Engineer: The surface this nanobody covers is a largely nonpolar patch of helix, strand and loop, with a few charged residues nearby. It belongs to a winged helix-turn-helix domain-containing protein from Betaproteobacteria.

The target sequence: MKARTLVTQRLYFGLKAIDLRAATGRVLSRVVGLPPERARVSARHLRQDFGVDTVQGNTLVEQLVAEGLLEPPGELQADYGVTERFVEYASARVVEPLPRERARQLLVHACELATRVNGQWTHNPLEIEAVAPFGCYMSRDRQLAELPLGIVVRPRARRARWGRAQTKSDGAREIRAQFRELSSFIHVRMVNDTRRLPRPFAVAFHADSPALVASPSSHPA

The starting nanobody: QVKLQESGGGLVQPGGSLRLSCASSVPIYTFFFLGWYRQAPGKQRELVAGINLLGIKRYADSVKGRFTISRDDAKNTVFLQMNSLTTEDTAVYYCNAQEYIGRTKTNYWGQGTQVTVSS

Backbone model:
């Protein structure tokens, strides 16, 4: 089971990380020792354990279902099923926000990964044109809730001629997974052009530009 | 519109020090690259020092160990600390910033600041 990390100052379903972990823990205590098919909880118990009223609870339950933490009731089942993803939240580590220096180190690793991906012999029809942080990275904050990365992909000029061809959809999924594996703080936005990235953003890696190369023939007029 | 303004140039004796500043009209964390170039009379403009948004630094071989580039994102300013200056460092120093707009890398240049090293 993949370890889940929650950030202390980030809100999840309207709750702080520590409160969410406590509330999900209370829910799980109701189903301790039950087999998965009987690990179910009522909306009323969910409201009690999250400390919310009926209106707030309806919204919360909808969000939890939409995010895969709860299975909705079936035709013959009135209660909500607790999922493995719900258990991940209840057992999550709660950590401090990401310091900007650490975000910069993660960004260095992401740019190194992009270089490695582009240099590998592969059936993947895509390569990485750019890596571009956006969102809260572009703020002046010293502490960040996440590292949102734009990954700009393009067709790969060199590709394997024999063996199984990989689709663009599968190739994009593979690349996304590689960046997500770097850190639970990383949130990937895949696009095919930097102009499609949420603004503001900055380009940290570009396949056609070495990071510190400038043309000596460019002069002020 | 992006404007870069250099300051801190002047006349200094060999072995002396100067600190150049480049103030940006826009946040500097938006730039792919920030750097200092110099051009002596009759010579081509050359890169002196650069820093990217990751904080990775590069120096010309002739200035390694003597010059230090740094950035202050809160002040929108990039600096070049120049120590142990020699007459060969005499040049106009230009601030450069580069960003991507779509697929195009755009260069912005300051107007330059004169550094003269002489007895």
């Amino acid at each position: 089971m993949k370890a889940r990390t929650l950030v202390t100052q980030r809100l999840y379903f309207g709750l702080k990380a520590i409160d969410l972990r406590a509330a999900t823990g209370r829910v799980l205590s109701r189903v301790v020792g039950l087999p998965p098919e009987r690990a179910r909880v009522s909306a009323r118990h969910l409201r009690q354990d999250f400390g919310v009223d009926t209106v707030q609870g309806n919204t919360l339950v909808e969000q939890l279902v939409a995010e895969g933490l709860l299975e909705p009731p079936g035709e013959l089942q009135a209660d909500y099923g607790v999922t493995e993803r719900f258990v991940e939240y209840a057992s999550a580590r709660v950590v401090e926000p990401l310091p900007r220096e650490r975000a910069r180190q993660l960004l260095v690793h992401a740019c190194e990964l992009a270089t490695r991906v582009n240099g590998q012999w592969t059936h993947n029809p895509l390569e990485i044109e750019a890596v571009a942080p956006f969102g809260c990275y572009m703020s002046r904050d010293r502490q960040l809730a996440e590292l949102p990365l734009g990954i700009v992909v393009r067709p790969r000029a060199r590709r394997a001629r024999w063996g199984r061809a990989q689709t663009k959809s599968d190739g994009a999924r593979e690349i996304r997974a590689q960046f997500r594996e770097l850190s639970s703080f990383i949130h990937v936005r895949m696009v095919n052009d930097t102009r499609r990235l949420p603004r503001p953003f900055a380009v940290a890696f570009h396949a056609d530009s070495p990071a510190l190369v400038a043309s000596p023939s460019s002069h002020p007029a | 519109q992006v404007k870069l303004q250099e300051s801190g140039g002047g006349l200094v004796q060999p072995g002396g020090s100067l600190r150049l500043s480049c103030a940006s009209s826009v946040p500097i964390y938006t730039f792919f690259f920030l750097g200092w170039y110099r051009q002596a009379p009759g010579k081509q403009r050359e890169l002196v020092a650069g820093i990217n948004l990751l904080g990775i630094k590069r120096y010309a071989d002739s200035v390694k160990g003597r010059f230090t580039i740094s950035r202050d994102d809160a002040k929108n300013t990039v600096f070049l600390q120049m120590n142990s200056l020699t007459t060969e460092d005499t040049a106009v120093y230009y601030c450069n910033a580069q960003e991507y707009i779509g697929r195009t890398k755009t260069n912005y240049w300051g107007q330059g600041t004169q550094v003269t090293v002489s007895s």

Numbering is sequential along each chain, with no antibody scheme. How do they meet?

Analyst: All structures and binding effects here are a model's computed estimates, not measurements. The binder's CDR1 lies against target M138 and the stretch from V203 to L212. CDR2 reaches the target helix carrying L107 and V108, while CDR3 touches target H206 and S209 and forms salt bridges with E129 and D193.

Engineer: The first candidate has L54F and R58G, both in CDR2. How does it fare?

Analyst: Predicted binding is reduced, so the start remains the running best. L54 sits against target L107, V108 and C111, and R58 against L212. A rigid ring may fit poorly and glycine gives up a side chain, but the model cannot place this candidate reliably.

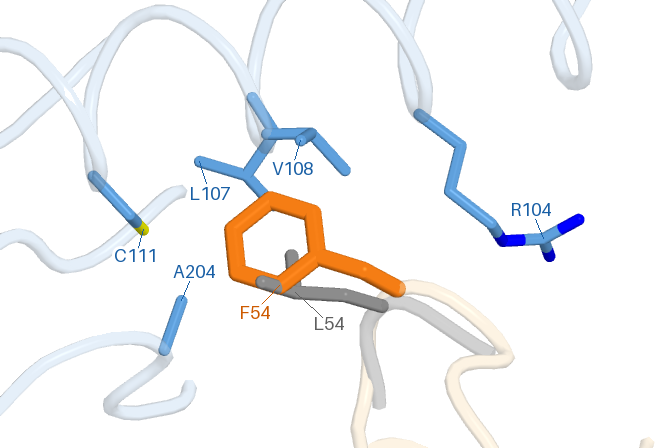
L54F laid onto the earlier pose near target L107, V108 and C111, with the old side chain gray, the new one orange and target residues blue. Each close-up shows one of several predicted models, with close polar atoms joined by dashes; the text goes by what most predictions agree on, which may be fewer bonds.

Engineer: What about F32Y in CDR1, L54P and CDR3's K105L?

Analyst: This candidate is more likely to bind, by the model, and becomes the running best. Y32 keeps the ring contacts with target V203, A204 and F205 and adds a hydrogen bond to the S209 backbone. P54 rests on target V108 and A204. L105 gives up lysine's bond to target S209, and G102 and R103 each lose a hydrogen bond, while framework Y94 gains contact with target H219. The new hydroxyl may help, but no substitution is isolated.

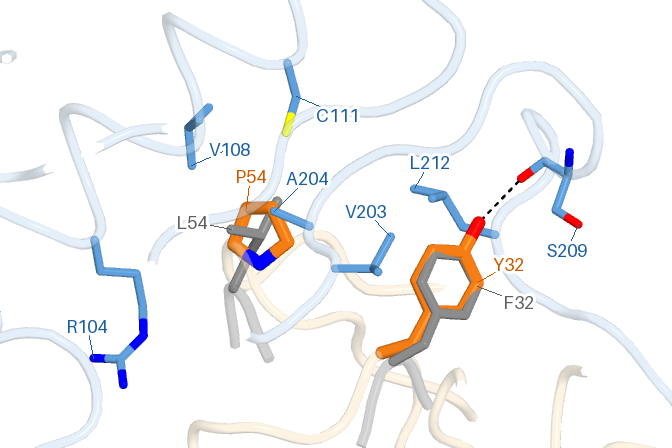
F32Y and L54P with target V108, V203, A204 and S209.

Engineer: On that design, P27D and T30I in CDR1, plus Y100V in CDR3?

Analyst: The set is computed to be unfavorable and is dropped. P27 grazes target R140, and T30 touches M138. Y100 lies against target V203 and H206 and hydrogen-bonds to S209, a bond valine's side chain cannot make. With the new pose uncertain, that is only a possible cause.

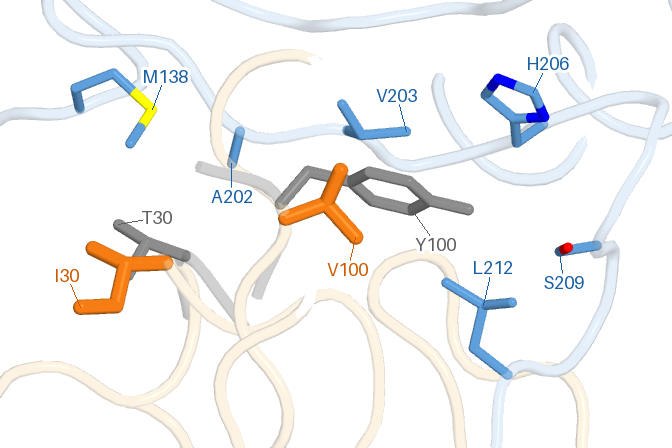
Y100V and T30I with target M138, V203, H206 and S209.

Engineer: And Y32R with L53N and R58L?

Analyst: Predicted binding is greatly reduced, with no dependable pose. R58 now only brushes the target, but Y32 and CDR2's L53 cover nonpolar surface, the latter at target L107, A202 and A204. Charged and polar replacements probably suit it poorly.

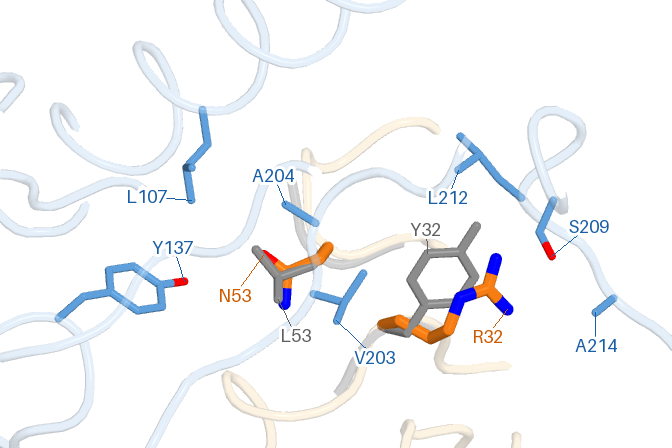
Y32R and L53N laid onto the earlier pose near target L107, V203 and A204.

Engineer: How about P27S, Y32N and R58Q?

Analyst: The model finds this much less likely to bind and cannot settle its position. P27 and R58 are marginal contacts, so suspicion falls on losing Y32's ring against target V203 through F205.

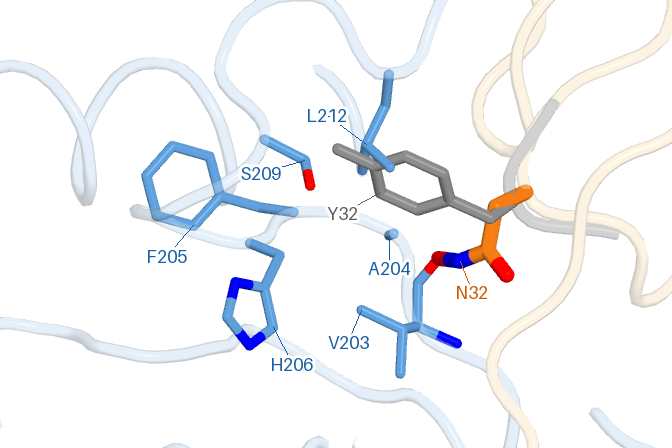
Y32N with target V203, A204, F205 and S209.

Engineer: Suppose the substitutions are Y29R, P54A and Y100F?

Analyst: They are computed to be strongly unfavorable, and the placement is unreliable. CDR1's Y29 lies against target R100, Y137 and M138, with hydrogen bonds nearby, so arginine could meet a like charge. Alanine offers less surface than P54, and phenylalanine lacks Y100's hydroxyl for target S209. Any could contribute.

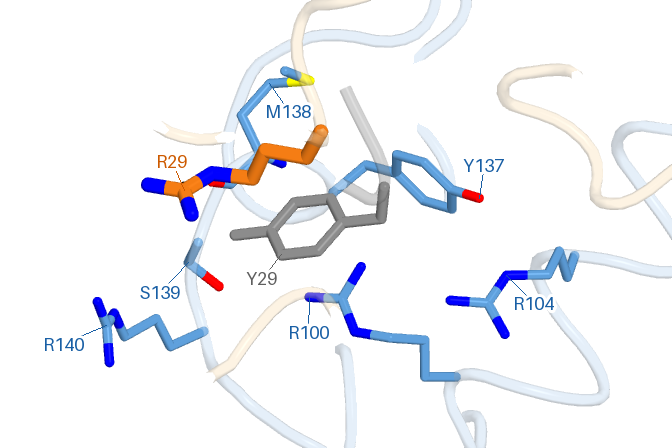
Y29R with target R100, Y137, M138 and S139.

Engineer: What do T30V, F33N and P54N do?

Analyst: Predicted binding is reduced. CDR1's F33 covers target L212, and P54 covers V108 and A204, so both asparagines would bring polar amides to nonpolar partners. No trustworthy pose confirms this or shows V30's effect.

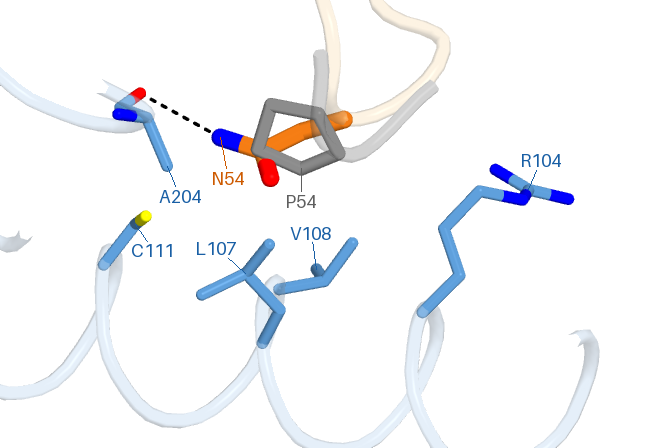
P54N with target L107, V108 and A204.

Engineer: And Y32Q alone?

Analyst: That is far less likely to bind, by the model, which no longer finds a convincing pose. Here the loss belongs to one position. Glutamine can hydrogen-bond, so what it lacks is probably the broad aromatic face against target V203 through F205.

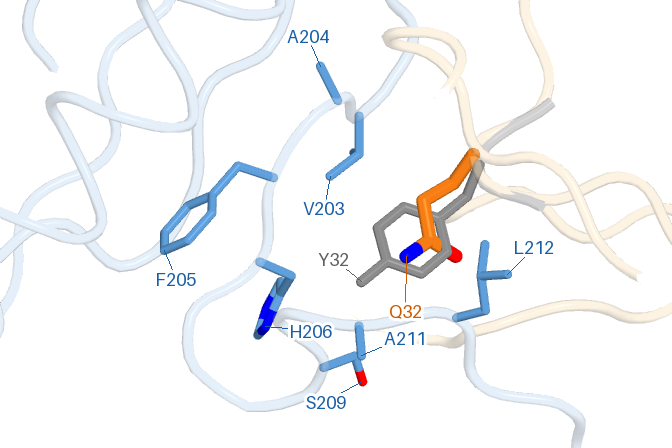
Y32Q with target V203, A204, F205 and S209.

Engineer: Next, T30S, Y100T and CDR3's N107A?

Analyst: Predicted binding is sharply reduced, and the geometry is unresolved. T30 touches target M138, and N107 just skims P216. Threonine keeps a hydroxyl at position 100, but is probably too short to span target V203, H206 and S209.

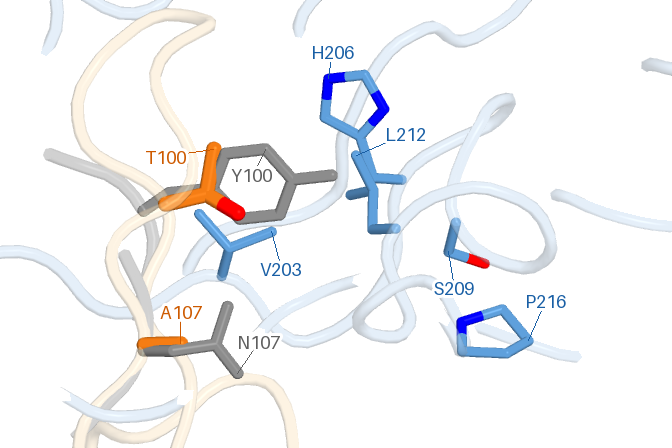
Y100T and N107A with target V203, H206, S209 and P216.

Engineer: What happens with L53T and R103S?

Analyst: The pair is computed to be unfavorable, without a firm pose. Threonine brings a hydroxyl to L53's nonpolar site. Serine cannot keep the salt bridges from CDR3's R103 to target E129 and D193, though it removes a like charge near R195.

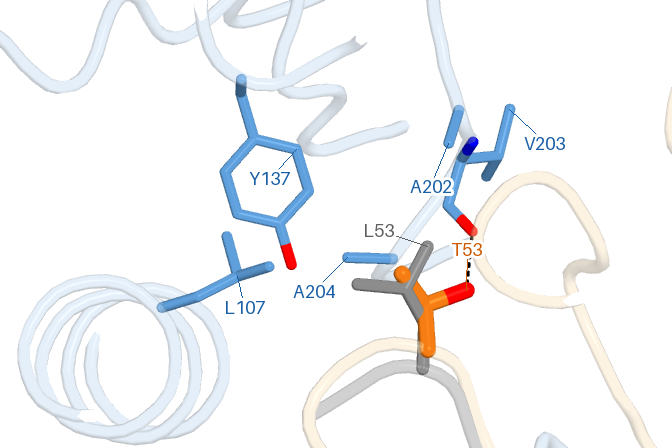
L53T with target L107, A202 and A204.

Engineer: And L53V with R58K?

Analyst: Predicted binding is improved, and both carry forward into the running best. V53 trades target L107 for V203 while keeping A202 and A204, and K58 settles against L212. Some contacts from Y29, T30 and P54 fade. Valine is shaped like threonine but wholly nonpolar, which may suit this site, though K58 could equally explain the gain.

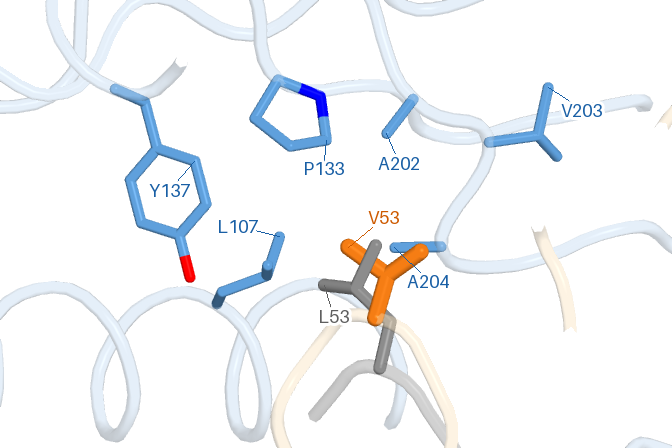
L53V with target L107, A202, V203 and A204.

Engineer: From there, T30S, V53Y and Y100M?

Analyst: By the model, binding becomes much less likely, with no clear placement. T30 is now peripheral. Tyrosine may crowd V53's site at target A202 through A204, and methionine gives up Y100's hydrogen bonds, now to both target H206 and S209.

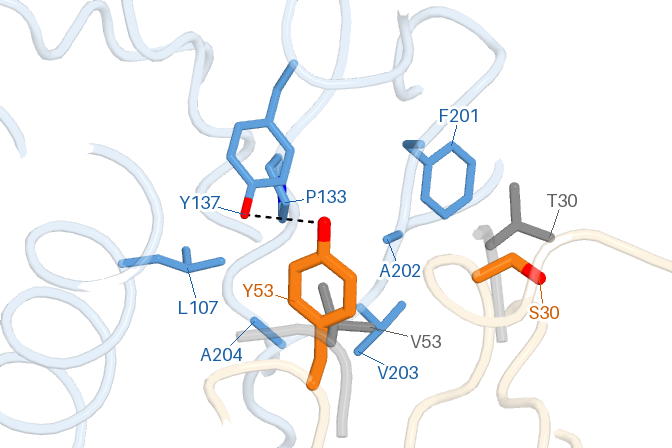
V53Y and T30S with target A202, V203 and A204.

Engineer: What about Y100N alone?

Analyst: It is computed to be strongly unfavorable, and the pose becomes uncertain. Asparagine is polar but short, which suggests that this site needs tyrosine's reach and its ring against target V203 and H206.

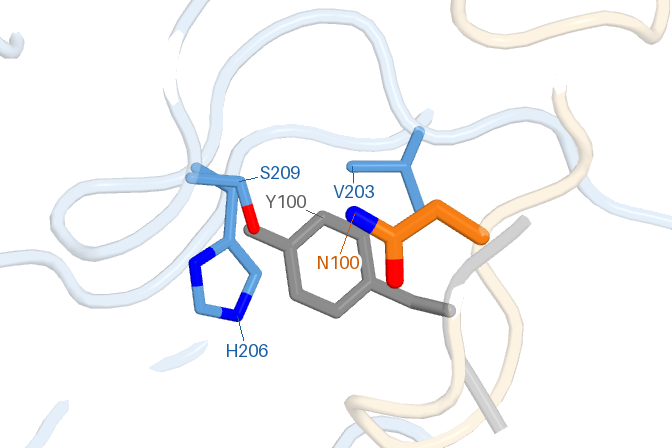
Y100N with target V203, H206 and S209.

Engineer: How do Y32F, P54Y and R103K compare?

Analyst: Predicted binding is heavily reduced, with no credible pose. Phenylalanine lacks Y32's hydroxyl for the target backbone at S209 and A211, and lysine may bridge target E129 and D193 less well. The starting design accommodates F32, however, so a bulky tyrosine beside target L107 and A204 is also a suspect.

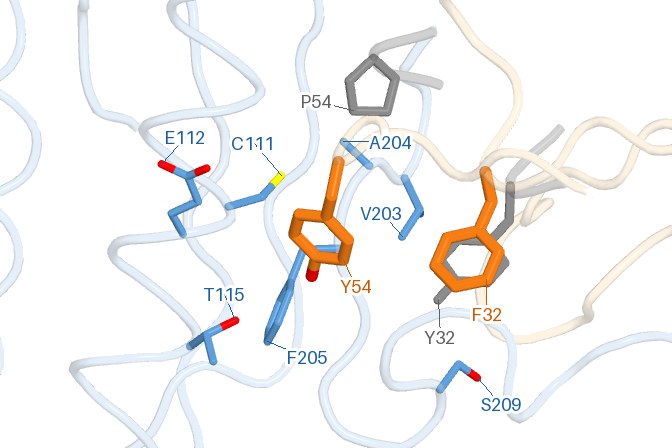
Y32F and P54Y with target C111, V203, A204 and S209.

Engineer: And Y32R, CDR2's G55T and CDR3's Q98E?

Analyst: This candidate is far less likely to bind, by the model, and is not placed with confidence. G55 grazes target R104, and Q98 rests on A214. Losing the ring at position 32 could be enough, so little can be said about the other two.

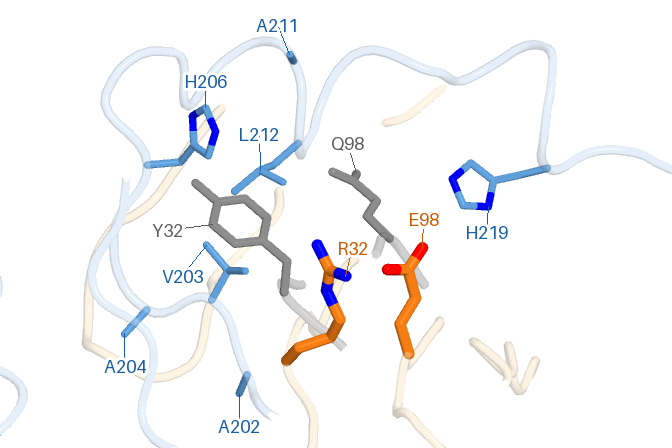
Y32R and Q98E with target V203, A204, H206 and A211.

Engineer: What does G55L do alone?

Analyst: Predicted binding is greatly improved, making this the running best. Where glycine hardly reaches target R104, leucine lies against it, probably using the nonpolar stem of the arginine. The gain belongs to this substitution, though it may partly reflect the loop resettling: P54's backbone now hydrogen-bonds to target R104, and I56 meets V108.

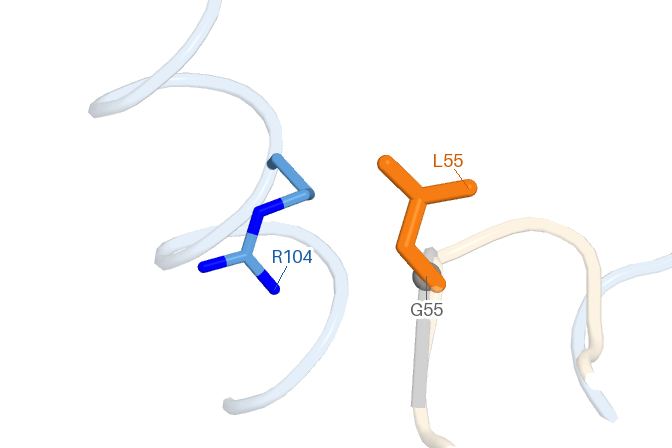
G55L with target R104.

Engineer: Which design is best overall?

Analyst: That one, with F32Y, L53V, L54P, G55L, R58K and K105L. It is computed to be far more favorable than the start, although its interface is only moderately confident.

The final sequence: QVKLQESGGGLVQPGGSLRLSCASSVPIYTFYFLGWYRQAPGKQRELVAGINVPLIKKYADSVKGRFTISRDDAKNTVFLQMNSLTTEDTAVYYCNAQEYIGRTLTNYWGQGTQVTVSS

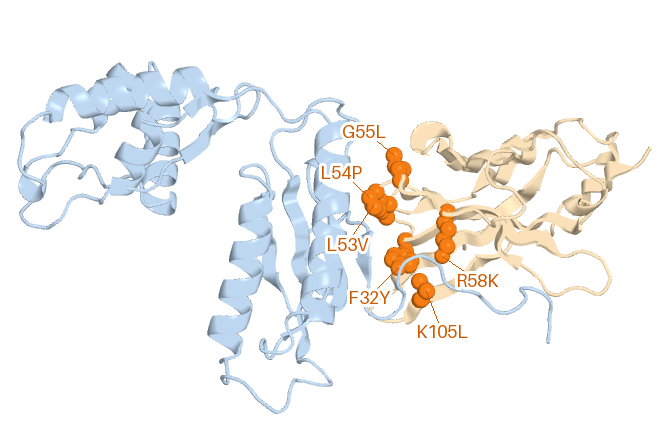
The whole final complex, with the target pale blue, the binder pale orange and side chains that differ from the start as orange spheres.

Engineer: So what does this target want from a binder?

Analyst: The predictions favor tyrosines at binder positions 32 and 100, with rings against target V203 and H206 and hydroxyls near S209, and leucine at 55 against target R104. Single substitutions support those three positions. With less certainty, they favor compact nonpolar V53 and P54 around target A204, Y29 on M138, F33 and K58 on L212, and R103 paired with E129 and D193. They argue against trading either central tyrosine for a nonaromatic side chain and, from combined substitutions only, against polar residues or large rings at 53 and 54.